Q: What surface of the target does the binder cover?

A: The target is the molecular chaperone Tir from Spirochaetota, possibly a single domain of it. The binder, a nanobody, lies across a set of strands and their adjoining loops. The strands mix hydrophobic, polar and charged side chains, while the loops are acidic. The structures and binding effects discussed here are inferred by computation, not observed.

Q: Here is the target sequence: MNVERIERYLLALAVTYEKVSEDVWIINDPDKGLNQIVLFVDESLLTVRTKVMNYPVTDDKKSLRLFRELLQLNRDLVHGAYAIEDDYIILMDTLELETMDREELQASLDAIGLGLAEHYDRLKQFLPGHEQEA

And here is the starting nanobody: DVQLVESGGGVVQPGGSLRLSCVASGYTKNIYGNGWYRQAPGKEREKVAHINANGSTYYADSAKGRFTISRDESKNTVYLQMNSLRPEDTAAYYCRAILSPNLDVYWGQGTLVTVSS

Co-folded model of the target and the binder:
Amino acid sequence: MNVERIERYLLALAVTYEKVSEDVWIINDPDKGLNQIVLFVDESLLTVRTKVMNYPVTDDKKSLRLFRELLQLNRDLVHGAYAIEDDYIILMDTLELETMDREELQASLDAIGLGLAEHYDRLKQFLPGHEQEA
Amino acid sequence: DVQLVESGGGVVQPGGSLRLSCVASGYTKNIYGNGWYRQAPGKEREKVAHINANGSTYYADSAKGRFTISRDESKNTVYLQMNSLRPEDTAAYYCRAILSPNLDVYWGQGTLVTVSS
């Protein structure tokens, strides 16, 4: 079963996780740099995702600069992409469950967790109050 | 707090129809997905239908062609139209909401559906 295989992979990777529902897991493993990463099974796909920031659009110029930055960072990511969801910016990857192996899941988790950590200082300048710091 | 309240359950004869409603209260504009699950006595809870934020739907094999999930965002309500009901559809029906961005999961308390002659 695909659900059992996901948990076997998480255990083999020694990742600390909590199963929230039959199809939802939350990963919090600070020693590995994985914070609040959510896994969701939607039929044949596994979605790996994390919240980057709350960003309701209120300033077109600031938002244009942020969205350009996110698109540029997407070119640098080995796996996954930044995306807009409602008033949030998320970082997400999608894996095909039928062909996914443990190494692909690990690569996705690493890209999401470590990628965000590497990008955070560039992105935090777009939060309220940070743009005033030169 | 997010709360989900199901209604529309009841007793119906085989071949009959029921429409279940799930009204969400609290904060609902960040819906990632909604679903209907059911649990018969002594059995595990099973997925019946799911609708994503973009409107894509999924149905369990036991429900395909007979049940329809839909959402009315103006009323914060998710529906399950159940047609051609069978005795094996007898169960407590639960709605589920998943909220973005963290995919927090919420369940209703259930509404009972009994299909008997």
């Amino acid at each position: 079963m695909n659900v059992e295989r996901i948990e076997r992979y998480l255990l083999a990777l020694a990742v600390t996780y909590e199963k929230v529902s039959e199809d939802v897991w939350i990963i919090n493993d600070p020693d590995k740099g994985l914070n609040q990463i959510v896994l969701f099974v939607d039929e044949s796909l596994l979605t790996v995702r994390t919240k980057v920031m709350n960003y309701p659009v209120t300033d077109d110029k600031k938002s244009l600069r942020l969205f350009r930055e996110l698109l540029q960072l997407n070119r640098d990511l080995v796996h996954g992409a930044y995306a807009i969801e409602d008033d949030y910016i998320i970082l997400m990857d999608t894996l095909e469950l039928e062909t996914m192996d443990r190494e692909e899941l690990q690569a996705s988790l690493d890209a999401i967790g470590l990628g965000l950590a590497e990008h955070y200082d560039r992105l935090k300048q777009f939060l309220p109050g940070h743009e005033q710091e030169a | 707090d997010v709360q989900l309240v199901e209604s529309g359950g009841g007793v119906v004869q085989p071949g009959g129809s029921l429409r279940l409603s799930c009204v969400a209260s609290g904060y609902t504009k960040n819906i990632y997905g909604n679903g209907w699950y059911r649990q018969a006595p002594g059995k595990e809870r099973e997925k019946v239908a799911h609708i994503n934020a973009n409107g894509s739907t999924y149905y369990a094999d036991s429900a395909k062609g007979r049940f329809t999930i839909s959402r009315d965002e103006s009323k914060n309500t998710v529906y399950l139209q159940m047609n051609s009901l069978r005795p094996e559809d007898t169960a407590a029906y639960y709605c589920r909401a998943i909220l973005s961005p963290n995919l927090d999961v919420y369940w209703g308390q259930g509404t009972l559906v009994t299909v008997s002659s």

Numbering runs sequentially along each chain, not by an antibody scheme. Each variant is compared with the reference, the best design so far. If we make p.Pro101Arg/p.Asn102Glu in the binder, do we lose affinity?

A: Yes, predicted affinity falls sharply. In CDR3, Pro101 rests against the target's Lys51 and Tyr88, and its backbone hydrogen-bonds to target Arg49. Its neighbour Asn102 only grazes the target's Gln36, Val38 and Lys51. The variant cannot be placed reliably. Losing proline's rigidity may unsettle the loop, but the two swaps cannot be separated.

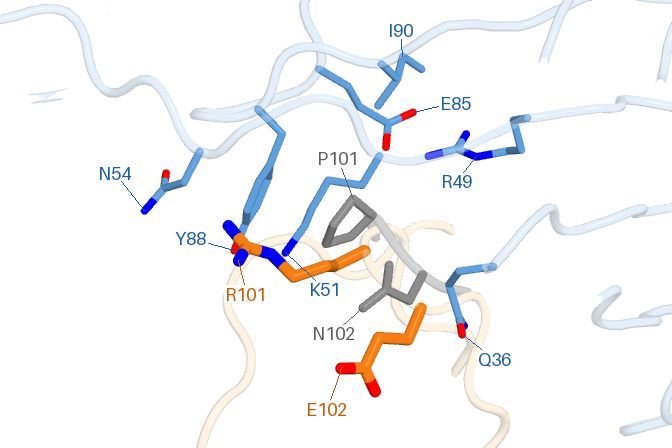
The p.Pro101Arg/p.Asn102Glu variant laid onto the reference pose, with old side chains gray, new ones orange and target residues, including Arg49, Lys51 and Tyr88, blue. Each close-up shows one of several predicted models, with close polar atoms joined by dashes; the text goes by what most predictions agree on, which may be fewer bonds.

Q: Is p.Tyr58Asn/p.Ser100Ala likely to make the binder stickier?

A: No, it is predicted to be far less sticky. Tyr58 in CDR2 leans on target Glu43, while Ser100 in CDR3 sits against target Glu85 and hydrogen-bonds to target Asp86. The swaps remove an aromatic ring and serine's hydroxyl together, and no dependable binding arrangement emerges to suggest which loss matters.

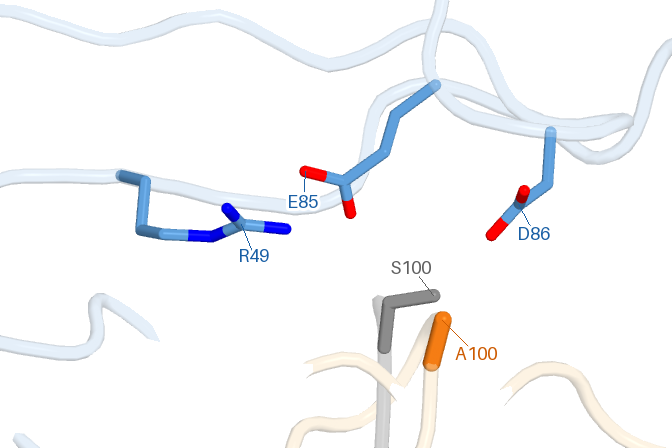
The p.Ser100Ala swap laid onto the reference pose, near target Arg49, Glu85 and Asp86.

Q: Does p.Tyr32Met/p.Tyr58Trp weaken or strengthen the association?

A: It greatly weakens the modelled association. Tyr32 in CDR1 lies against the target's Phe40 and Arg49, both good partners for an aromatic ring. Methionine lacks that flat face, and tryptophan may be too bulky where Tyr58 meets target Glu43. Either could be responsible, and the new contacts are uncertain.

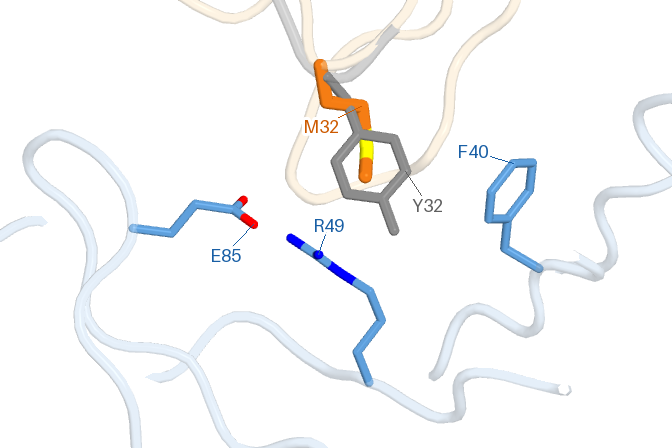
The p.Tyr32Met swap overlaid on the reference pose, with target Phe40, Arg49 and Glu85.

Q: What consequence does p.Tyr58Lys/p.Pro101Tyr have for binding?

A: Predicted binding becomes much weaker, so the starting design remains the reference. Lysine might seem a natural partner for target Glu43, but it gives up the tyrosine ring's packing. Meanwhile, a large, less constrained residue replaces the proline beside the target's Lys51 and Tyr88. With no trustworthy placement, neither swap can be singled out.

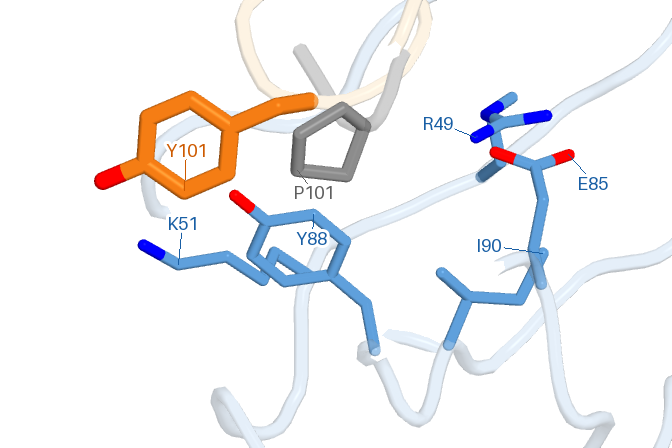
The p.Pro101Tyr swap overlaid on the reference pose, with target Arg49, Lys51 and Tyr88.

Q: If we make p.Gly33Gln, do we lose affinity?

A: No, we gain a great deal of predicted affinity, and this variant becomes the reference. Gly33 in CDR1 has no lasting contact with the target, whereas glutamine just reaches the target's Phe40 and Asp42. Binder Asn52 loses its hydrogen bond to that aspartate. These contacts do not explain so large a gain, though replacing a flexible glycine may steady the loop.

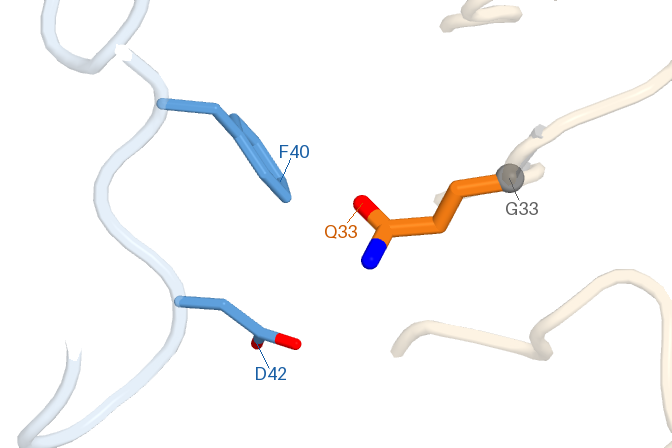
The p.Gly33Gln swap beside target Phe40 and Asp42.

Q: Is p.Asn102Tyr likely to make the binder stickier?

A: No, it is expected to be less sticky. Asn102 in CDR3 only skims the target's Val38 and Lys51. Tyrosine instead settles against target Glu85, and the binder sits differently, which suggests that the ring does not fit easily into the earlier arrangement.

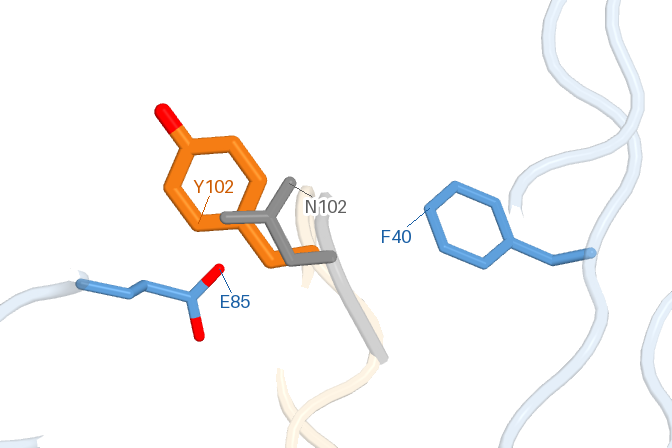
The p.Asn102Tyr swap with target Phe40 and Glu85, the old binder laid onto the new pose.

Q: Does p.Ser100Gly weaken or strengthen the association?

A: Neither, according to the prediction, so the reference stays. Glycine gives up serine's hydrogen bond to target Asp86 and keeps only a glancing contact with target Glu85. That bond apparently contributes little overall, as is common when water can satisfy the same groups.

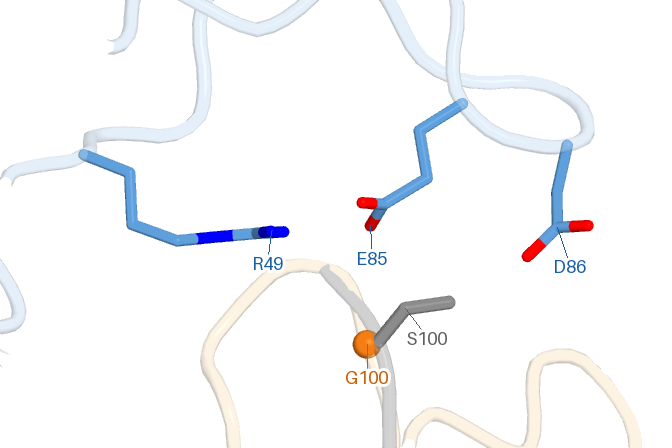
The p.Ser100Gly swap near target Arg49, Glu85 and Asp86.

Q: What consequence does p.Ala53Arg/p.Ser100Gly have for binding?

A: Predicted binding becomes stronger, and both swaps join Gln33 in the reference. Ala53 in CDR2 has no consistent partner, but arginine lies along target Glu85 and forms a salt bridge with target Asp86. Gly100 again just brushes that glutamate. Elsewhere, the binder's framework Tyr37 gains packing and a hydrogen bond with target Glu22, and binder His50 gains a hydrogen bond to target Asp42. Since p.Ser100Gly alone is neutral, the arginine probably drives the gain, its long, positive side chain suiting this acidic patch.

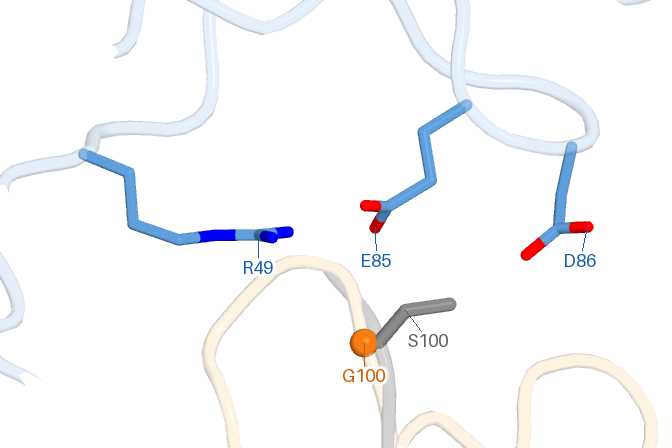
The p.Ser100Gly swap within the double variant, with target Arg49, Glu85 and Asp86.

Q: If we make p.Pro101Leu, do we lose affinity?

A: Yes, computed affinity drops steeply. Leucine keeps the backbone hydrogen bond to target Arg49 and still meets the target's Lys51 and Tyr88. The losses lie elsewhere: binder Asn30 and Arg96 lose their hydrogen bonds to target Tyr88 and Ser21 respectively, and binder Val105 parts from target Val20. Proline's ring restricts the backbone, so it may hold CDR3 in a shape that positions the wider interface. That would also fit the earlier variants that replace it.

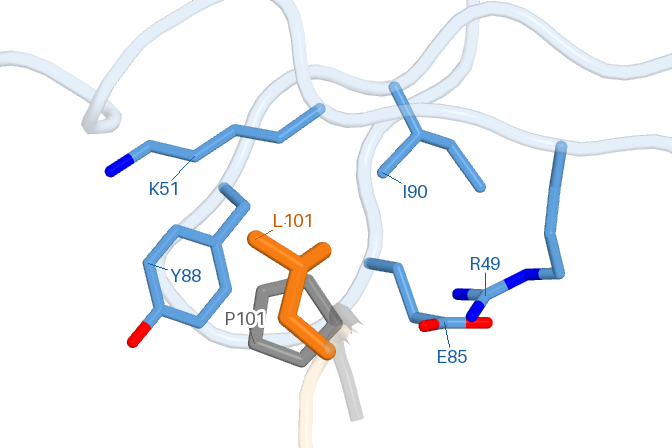
The p.Pro101Leu swap among target Arg49, Lys51 and Tyr88.

Q: Is p.Leu103Phe likely to make the binder stickier?

A: No, predicted stickiness is about the same, and leucine stays. Either side chain at this CDR3 position nestles against the target's Val38, Phe40 and Arg49, although with phenylalanine binder Asn30 no longer rests on target Asp86. The patch seems to accept a larger hydrophobic group without rewarding it.

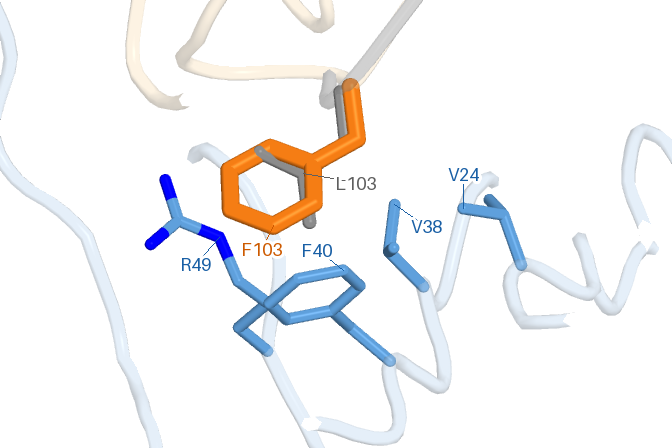
The p.Leu103Phe swap with target Val24, Val38, Phe40 and Arg49.

Q: Does p.Tyr32Phe/p.Gly100Leu weaken or strengthen the association?

A: It weakens the predicted association. In the current reference, binder Tyr32 contacts the target's Phe40 and Glu85. Phenylalanine keeps only the former, while the new Leu100 presses on the latter. The binder's His50 and Asn52 both hydrogen-bond to target Asp42 in this reference and no longer do in the variant, and binder Asn30 comes away from target Asp86. The missing hydroxyl, the added bulk or both may shift the fit.

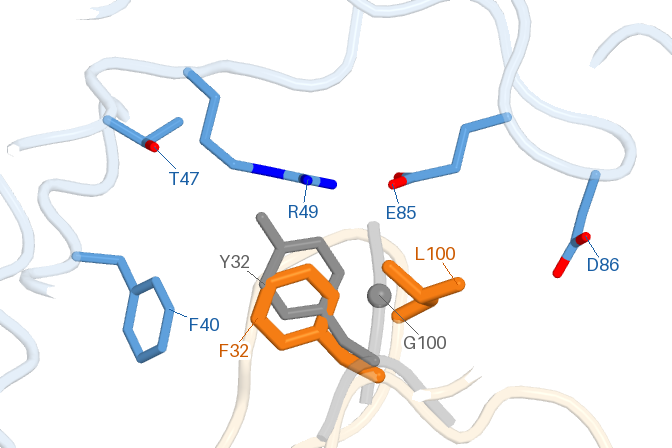
The p.Tyr32Phe/p.Gly100Leu swaps near target Phe40, Arg49, Glu85 and Asp86.

Q: What consequence does p.Arg53Glu have for binding?

A: Binding is predicted to become far weaker. Arg53 pairs with target Asp86 and lies along target Glu85, so glutamate would bring a negative charge up to an already negative patch. The variant has no reliable placement, but repulsion is a plausible cause, and it agrees with the apparent benefit of arginine over alanine.

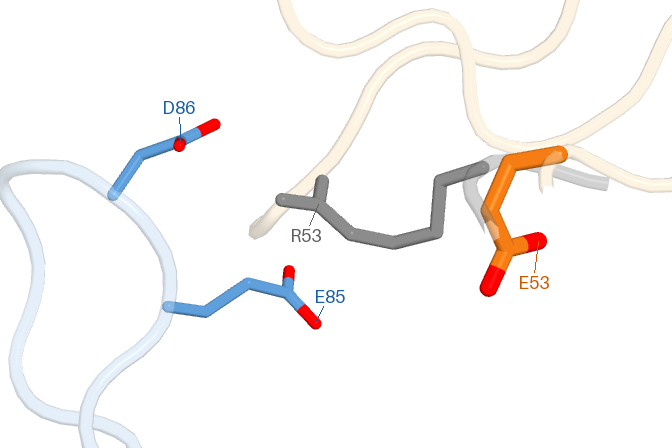
The p.Arg53Glu swap with target Glu85 and Asp86.

Q: If we make p.Asn30Gly/p.Asn54Asp, do we lose affinity?

A: Yes, predicted affinity falls a long way. Asn30 in CDR1 rests on target Asp86 and hydrogen-bonds to target Tyr88, while the binder's Asn54, in CDR2, has no regular partner. Glycine removes a contacting side chain, and aspartate adds negative charge to a binder facing an acidic site. Either might hurt, and where this variant sits is unclear.

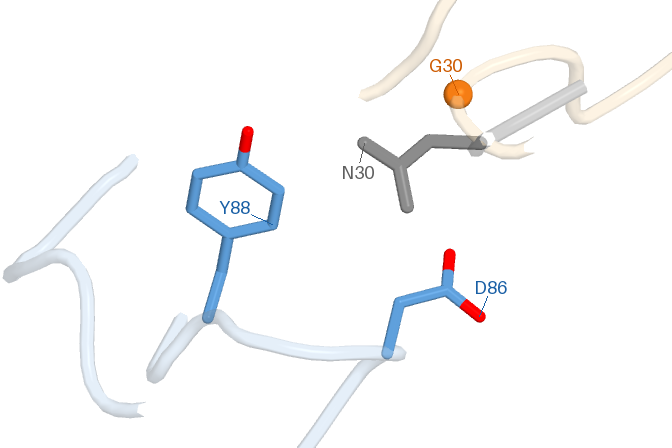
The p.Asn30Gly swap laid onto the reference pose, with target Asp86 and Tyr88.

Q: Is p.Asn30Gly/p.Tyr32Ala likely to make the binder stickier?

A: No, it is expected to be much less sticky. CDR1 loses both the amide that reaches the target's Asp86 and Tyr88 and the ring that meets the target's Phe40 and Glu85. No convincing arrangement remains. This suggests that the loop's side chains matter, without showing how much each contributes.

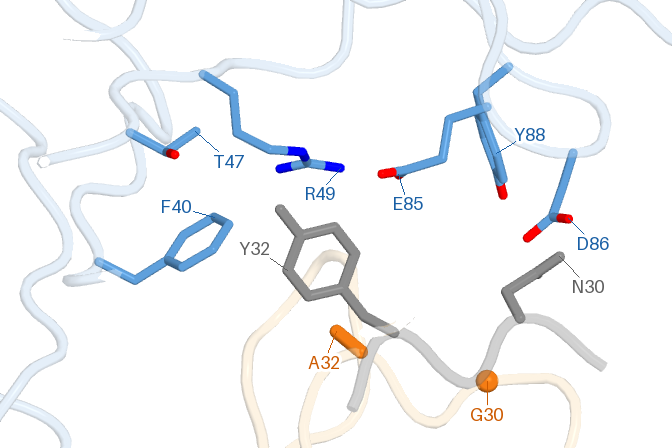
The p.Asn30Gly/p.Tyr32Ala swaps with target Phe40, Glu85, Asp86 and Tyr88.

Q: Does p.Val105Ile weaken or strengthen the association?

A: Neither, as modelled, so valine stays. Val105 in CDR3 fits against the target's Val20, Ser21 and Val24. Isoleucine keeps only the Val24 contact, and binder Arg96 loses its hydrogen bond to target Ser21. The contacts do not explain why these losses cost so little.

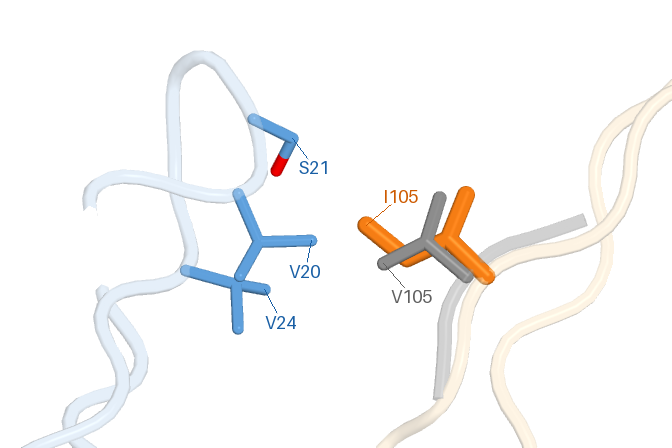
The p.Val105Ile swap beside target Val20, Ser21 and Val24.

Q: Which design comes out best overall?

A: The one carrying p.Gly33Gln/p.Ala53Arg/p.Ser100Gly, which is predicted to bind far better than the start and has a confidently modelled interface.

Its sequence is: DVQLVESGGGVVQPGGSLRLSCVASGYTKNIYQNGWYRQAPGKEREKVAHINRNGSTYYADSAKGRFTISRDESKNTVYLQMNSLRPEDTAAYYCRAILGPNLDVYWGQGTLVTVSS

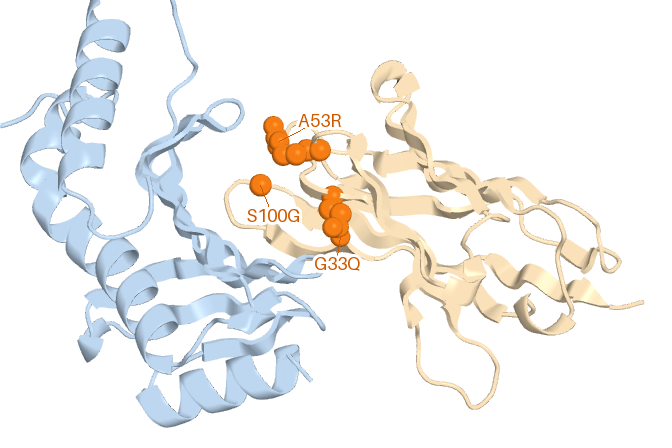
The whole final complex, with the target pale blue, the binder pale orange and the side chains that differ from the start as orange spheres.

Q: So what does this target want from a binder?

A: The predictions favor hydrophobic contact on the strands, with positive and polar partners for the acidic residues around them. The binder's Tyr32, Ile98 and Leu103 gather on target Phe40, and its Pro101 meets the target's Arg49, Lys51 and Tyr88 while probably shaping CDR3. Binder Lys29, Arg53 and Arg96 form salt bridges with target Asp87, Asp86 and Asp23 respectively. Hydrogen bonds link binder Asn30 to target Tyr88, binder Tyr37 to target Glu22, and binder His50 and Asn52 to target Asp42.

On the binder, glutamine is strongly favored over glycine at position 33. There is latitude for serine or glycine at 100, leucine or phenylalanine at 103, and valine or isoleucine at 105. The predictions argue against replacing Pro101, putting a negative charge at 53 or placing tyrosine at 102. They also lean toward keeping Asn30, Tyr32 and Tyr58, though that evidence comes only from paired swaps.